The surface this binder covered was an acidic stretch of strands and loops, dotted with hydrophobic side chains, on the ferredoxin subunit of naphthalene 1,2-dioxygenase/anthranilate 1,2-dioxygenase from Alcaligenaceae. The binder was a 121-residue nanobody, numbered here sequentially along its chain. All structures and binding effects described were computed, not measured.

Target sequence: MTPPDDWREACLSNDLPEAGTLAVTLDEQVFCLYRVEGATYATADRCSHGRGSLSEGILEAHTIECPFHQGCFDIRTGAPTALPCNRPVKTYATREADGVVWLNTSPRDVAGQP

Starting nanobody: QVQLVESGGGLVQAGGSLRLSCAASGFTVRTSLMYWYRQAPGKEREWVAAILGEEATLRYADSVKGRFTISRDNAKNTVYLQMNSLKPEDTAVYYCNVLARESPRSIREYWGQGTQVTVSA

At the start, the binder's CDR3 lay along a target strand, with Arg105, Ile107 and Glu109 making backbone hydrogen bonds to the target's Ala23 and Thr25. The binder's Tyr35 and Arg59 met the target's Glu9, and its Leu33 rested on the target's Cys11 and Leu12. Each design was made by changing the best binder so far, called the parent, and was compared with it.

Introducing V29I/L52R/E109S was predicted to raise binding. In CDR2, Leu52 had only grazed the target, whereas Arg52 formed a salt bridge with the target's Glu9, replacing the one from the binder's Arg59, and lay against the target's Val100. Ser109 kept the backbone bond to the target's Thr25, giving up both a salt bridge to its Arg8 and a like-charge approach to its Asp27. Position 29 in CDR1 made no steady contact either way. Arg52 was a plausible source of the gain, though no change was isolated. This design became the parent.

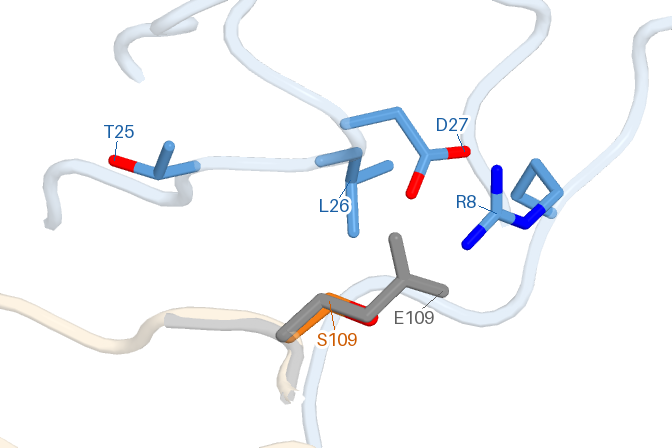
E109S near the target's Arg8, Thr25, Leu26 and Asp27, with the old side chain gray, the new one orange and target residues blue. Here and below, any dashes link polar atoms that lie close in one sampled model; the text follows the consensus of the predictions, so the two can differ.

If I had to sum up the prediction for Y35K/R52F/R108L, it would be much worse. The model could no longer place the binder reliably. In the parent, Tyr35 had hydrogen-bonded to the target's Glu9, Arg52 had paired with the same carboxylate, and Arg108 had leaned on the target's Thr25. Replacing both partners of Glu9 at once may have been the problem.

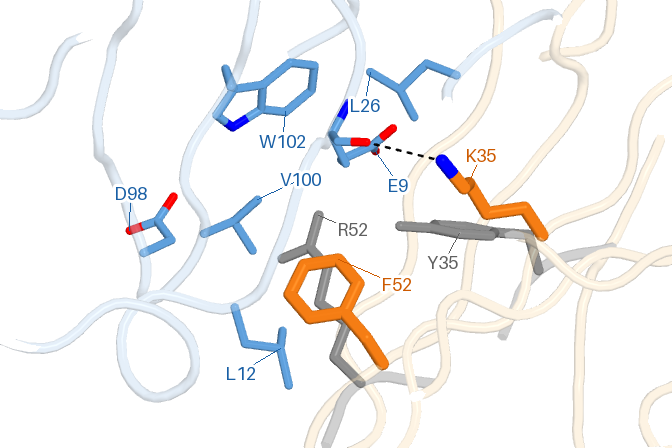
R52F and Y35K, with the target's Glu9, Leu12 and Val100.

For this binder, R52Y was predicted to hinder binding severely. No dependable complex emerged. Tyrosine can cover a hydrophobic patch and donate a hydrogen bond, but it has no positive charge to offer the target's Glu9, which suggested that the salt bridge mattered.

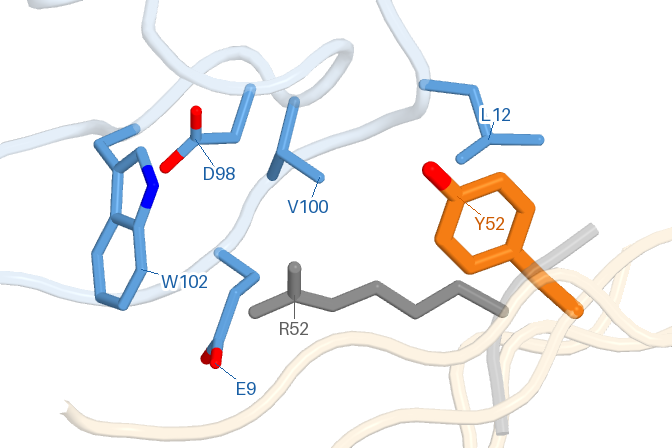
R52Y among the target's Glu9, Leu12, Asp98 and Val100.

For the S106W/I107Y variant, expected binding was far weaker than the parent's. Its position on the target was unresolved. In CDR3, Ser106 had only brushed the target's Leu22 and Ala23, while Ile107 had fitted against its Asp15 and Leu22 and bonded to its strand backbone. Two aromatic rings may have been too bulky for so close a pairing.

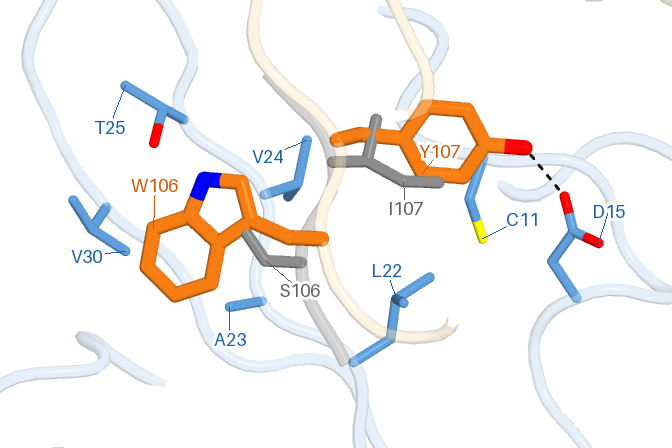
I107Y and S106W beside the target's Asp15, Leu22, Ala23 and Thr25.

Introducing L33F/R101G/R108Y was predicted to lower binding sharply, leaving no trustworthy pose. The design put rings where Leu33 had met the target's Cys11 and Leu12 and where Arg108 had met its Thr25. It also removed the salt bridge from CDR3's Arg101 to the target's Asp15. Crowding or the lost charge could have been responsible.

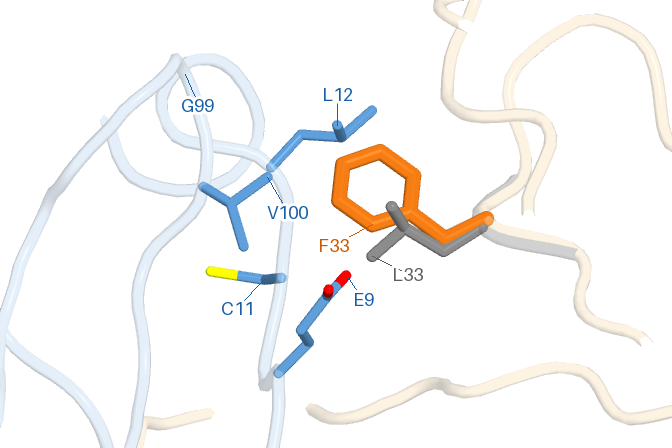
L33F, laid onto the parent's pose, near the target's Glu9, Cys11 and Leu12.

In short, the forecast for Y35N/R52Y was far worse. The binder again found no clear placement. Both residues that had held the target's Glu9 were replaced, but R52Y alone had already had this effect, so the result said little about Asn35.

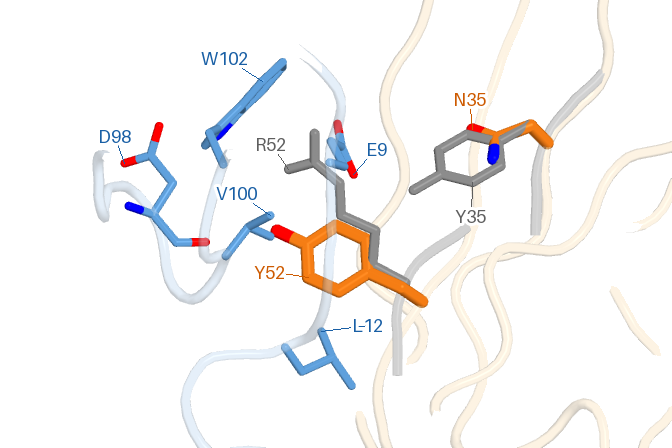
R52Y and Y35N, overlaid on the parent's pose, with the target's Glu9 and Val100.

For this binder, Y35K/L99I/R108L was computed to be a major hindrance, and the docking became uncertain. CDR3's Leu99 had sat against the target's Glu9 and Ala10, and isoleucine moved its branch closer to the backbone. Lys35 might have seemed a natural partner for Glu9, but it would have added a second positive charge near Arg52. Neither idea was tested apart from the other or from Leu108.

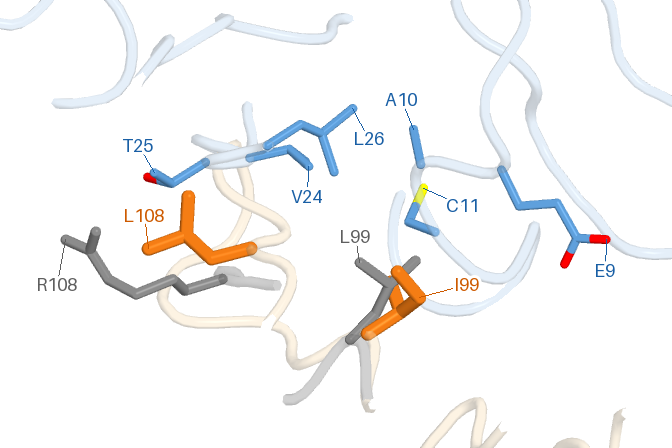
L99I and R108L, set on the parent's pose, by the target's Glu9, Ala10, Thr25 and Leu26.

With R52K, we would have expected much weaker binding than the parent's. Although the charge was retained, no convincing pose remained. Arginine's longer reach and flat guanidinium group, which can grip both oxygens of a carboxylate, probably suited the target's Glu9 in a way lysine could not match.

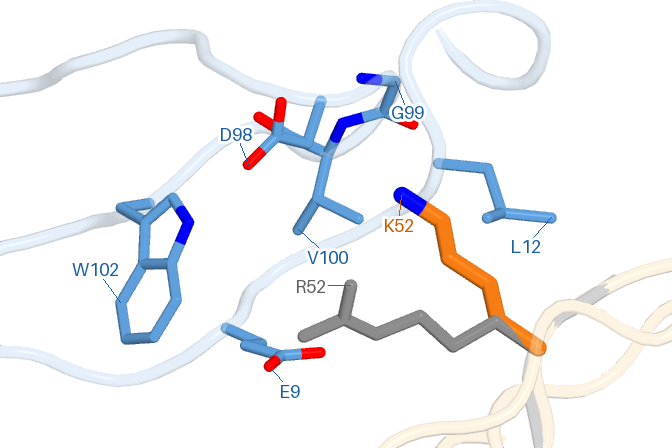
R52K, placed on the parent's pose, with the target's Glu9, Asp98 and Val100.

Introducing T31L/R108H lowered predicted binding. In CDR1, Leu31 skimmed the target's Leu12 just as threonine had, and His108 kept arginine's contact with the target's Thr25. The binder's Leu99 and Ile107 even gained packing against the target's Leu26 and Val24, respectively. The contacts did not explain the decline.

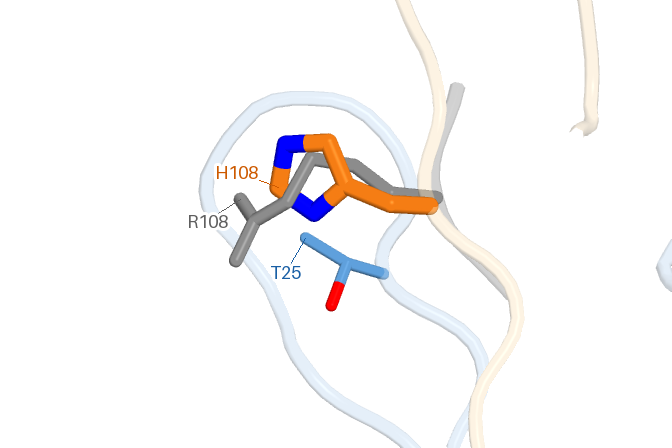
R108H next to the target's Thr25.

Summed up briefly, S106I was predicted to be much worse. Like serine, isoleucine made only glancing contact with the target's Leu22 and Ala23, so the contacts gave no reason for the drop. A bulky, branched residue may have suited this part of the CDR3 loop poorly.

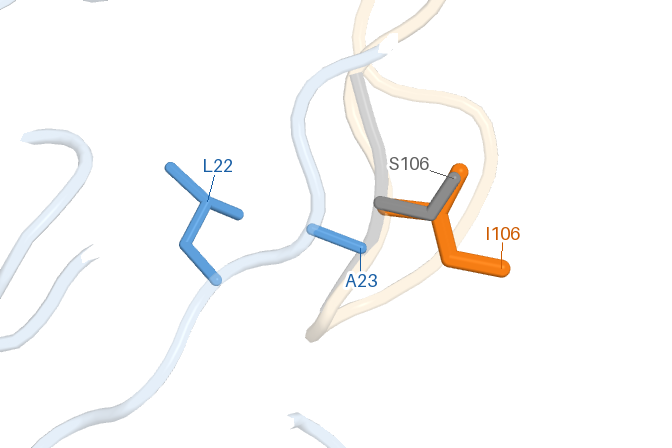
S106I beside the target's Leu22 and Ala23.

For this binder, Y35N/S109E was predicted to help binding. Asn35 kept the hydrogen bond to the target's Glu9 without tyrosine's ring packing, and the binder's Leu33 traded the target's Cys11 for its Glu9 and Val100. Restoring Glu109 recovered the salt bridge to the target's Arg8, along with the unfavorable closeness to its Asp27. Either change could have supplied the gain, and both were carried into the new parent.

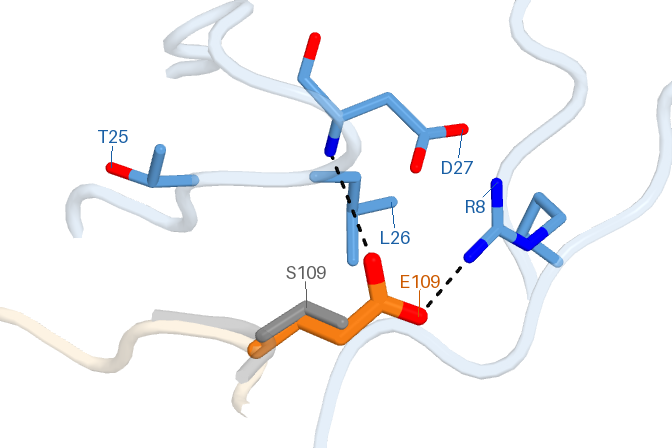
S109E with the target's Arg8, Thr25, Leu26 and Asp27.

The L33V/N35D/S106A variant was expected to bind far more weakly than the parent. The binder shifted on the target. Asp35 put a negative charge beside the target's Glu9, where asparagine had made a hydrogen bond. Val33 kept the target's Leu12 but lost its Glu9 and Val100, while Ala106 remained marginal. Repulsion was the likeliest cause, though it was not isolated.

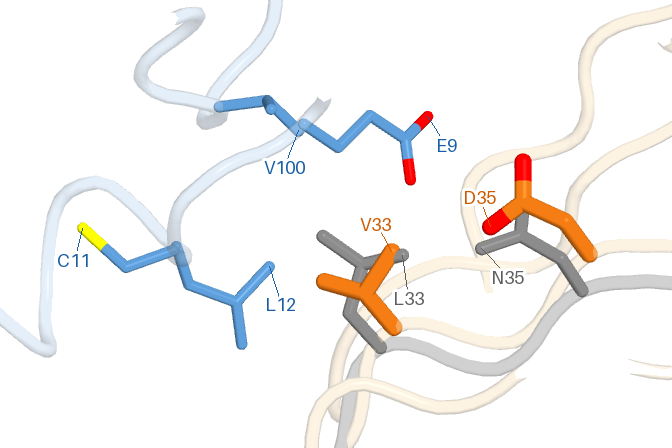
L33V and N35D near the target's Glu9, Cys11, Leu12 and Val100.

Introducing R52Y/R105H cut predicted binding steeply, and the model settled on no reliable arrangement. In CDR3, Arg105 had hydrogen-bonded to the backbone of the target's Ala23 and Ser55. Histidine might have disturbed those bonds, but losing Arg52's bridge to the target's Glu9 could have been enough.

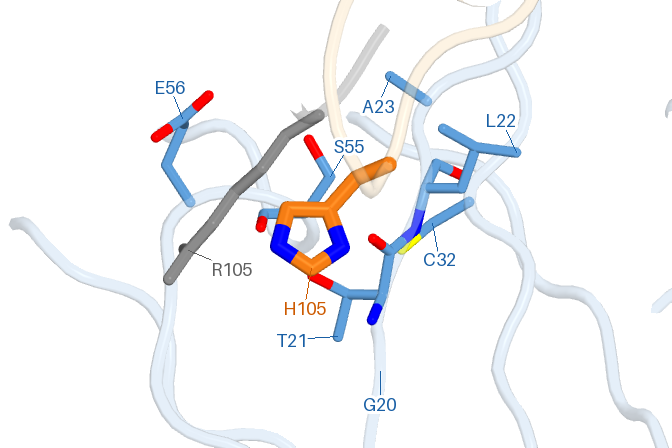
R105H, superimposed on the parent's pose, with the target's Ala23, Ser55 and Glu56.

My short verdict on L33E, as modelled, was far worse. Glu33 still touched the target's Leu12 but brought a like charge up to its Glu9. The binder's Asn35 and Leu99 both lost contact with Glu9, and Arg52 exchanged the target's Val100 for its Leu12. An acid here appeared to unsettle the whole cluster.

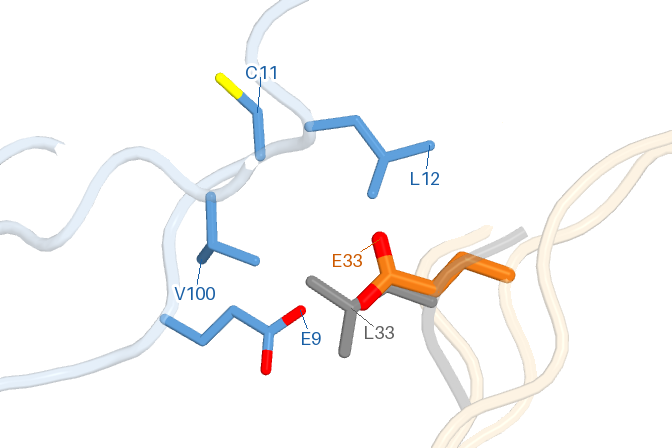
L33E facing the target's Glu9, Cys11, Leu12 and Val100.

For this binder, L33A helped predicted binding. Alanine gave up leucine's contacts with the target's Glu9 and Val100 but kept its Leu12. The binder's Arg52 now reached Leu12 as well, while retaining Val100 and its salt bridge. A small, uncharged side chain seemingly left the arginine room to settle. This design became the parent.

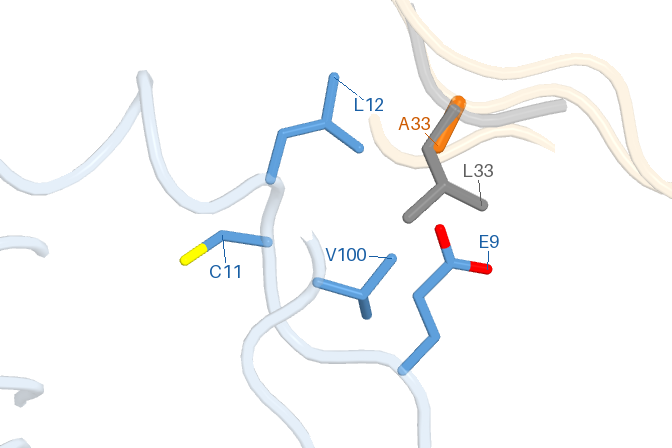
L33A with the target's Glu9, Cys11, Leu12 and Val100.

For I107V/E109S, expected binding was far below the parent's. The backbone bonds survived, but Val107 lost the target's Asp15 while gaining its Val24, and Ser109 made only a hydrogen bond to its Arg8 in place of the salt bridge. The binder's Ala33 and Arg52 both left the target's Leu12, and new contacts from Arg59, Arg105 and Ser106 did not compensate. Ser109 had been tolerated earlier, which cast some suspicion on valine, albeit in a different parent.

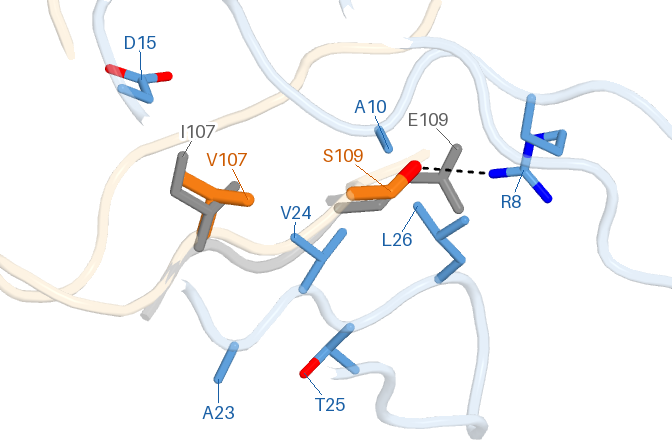
I107V and E109S along the target's Arg8, Asp15, Val24 and Thr25.

Introducing R52Y into this parent was predicted to lower binding greatly. This time a pose held, with tyrosine lying against the target's Glu9, Leu12 and Val100. It had the same neighbors as arginine but no salt bridge, the clearest sign that packing alone was insufficient here.

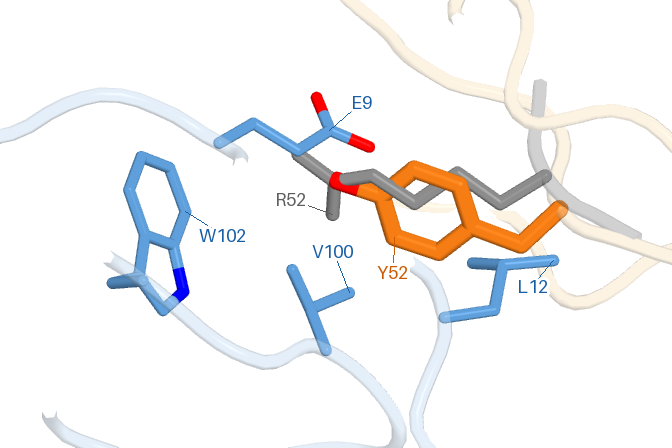
R52Y against the target's Glu9, Leu12 and Val100.

Put simply, the prediction for E109W was much worse. The complex could not be modelled with confidence. Glu109 had bridged to the target's Arg8, bonded to its Thr25 backbone and rested on its Leu26. Since serine had preserved the pose without that bridge, tryptophan's bulk was the more likely fault.

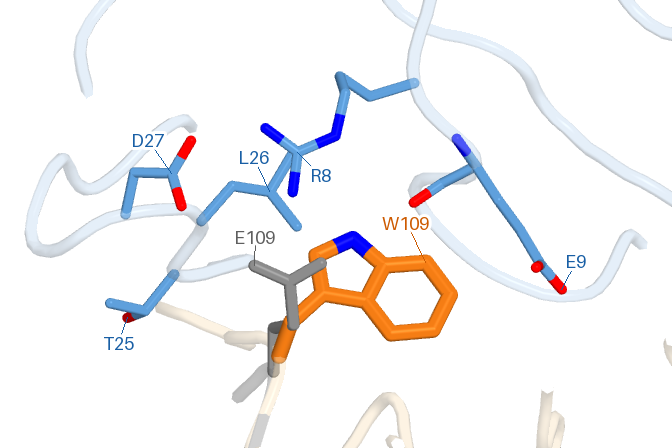
E109W, mapped onto the parent's pose, near the target's Arg8, Thr25, Leu26 and Asp27.

For this binder, A33G/S106A was predicted to hinder binding. Without alanine's methyl group, position 33 only grazed the target's Leu12, and Ala106 stayed as peripheral as serine. Lost packing or a more flexible CDR1 could explain the result, though a cost from Ala106 was not excluded.

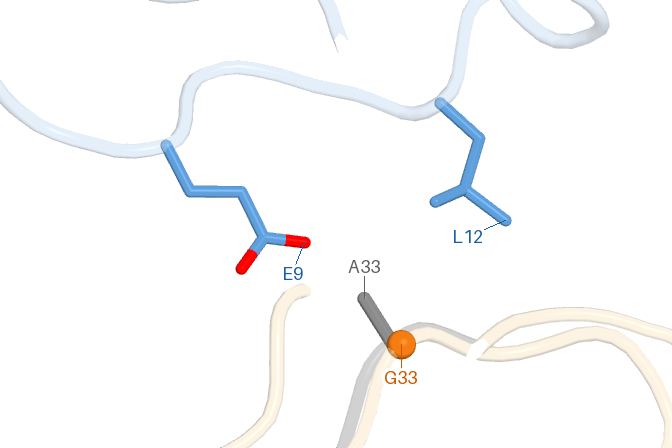
A33G beside the target's Glu9 and Leu12.

The best design overall was the one produced by L33A, which carried V29I/L33A/Y35N/L52R relative to the start. It was predicted to bind far better than the starting nanobody, with a confidently modelled interface.

Final nanobody: QVQLVESGGGLVQAGGSLRLSCAASGFTIRTSAMNWYRQAPGKEREWVAAIRGEEATLRYADSVKGRFTISRDNAKNTVYLQMNSLKPEDTAVYYCNVLARESPRSIREYWGQGTQVTVSA

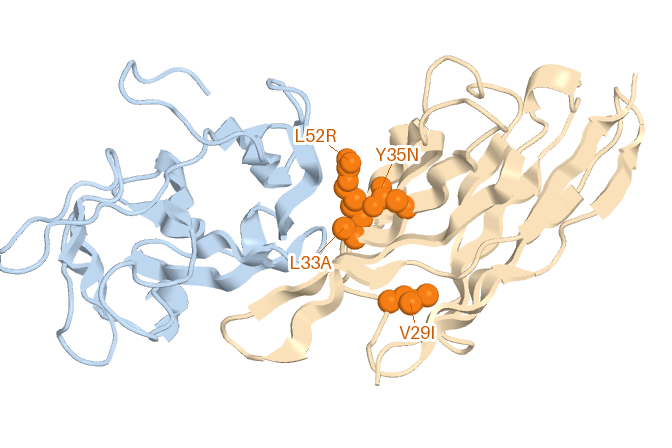
The whole final complex, with the target pale blue, the binder pale orange and side chains that differ from the start as orange spheres.

The predictions favored a binder built around the target's Glu9. That meant arginine at binder position 52, bridging to the acid while lying across the target's Leu12 and Val100, with neither lysine nor tyrosine an adequate substitute. Beside it, they favored a small hydrophobic residue at 33, best alanine, and a neutral hydrogen-bond donor at 35, such as asparagine. Designs with an acid at either position fared badly.

The other anchor was CDR3's backbone pairing with the target's Ala23 and Thr25. Here the favored design kept a small Ser106, Ile107 against the target's Asp15 and Leu22, and Glu109 opposite its Arg8. The binder's Leu99 covered the target's Glu9 and Ala10, and its Arg59, Arg101 and Arg108 paired with the target's Asp98, Asp15 and Glu28, respectively, though these were never tested singly. Above all, the predictions argued against losing Arg52, bringing negative charge near the target's Glu9, or adding bulk along the paired strand, especially at binder positions 106 and 109.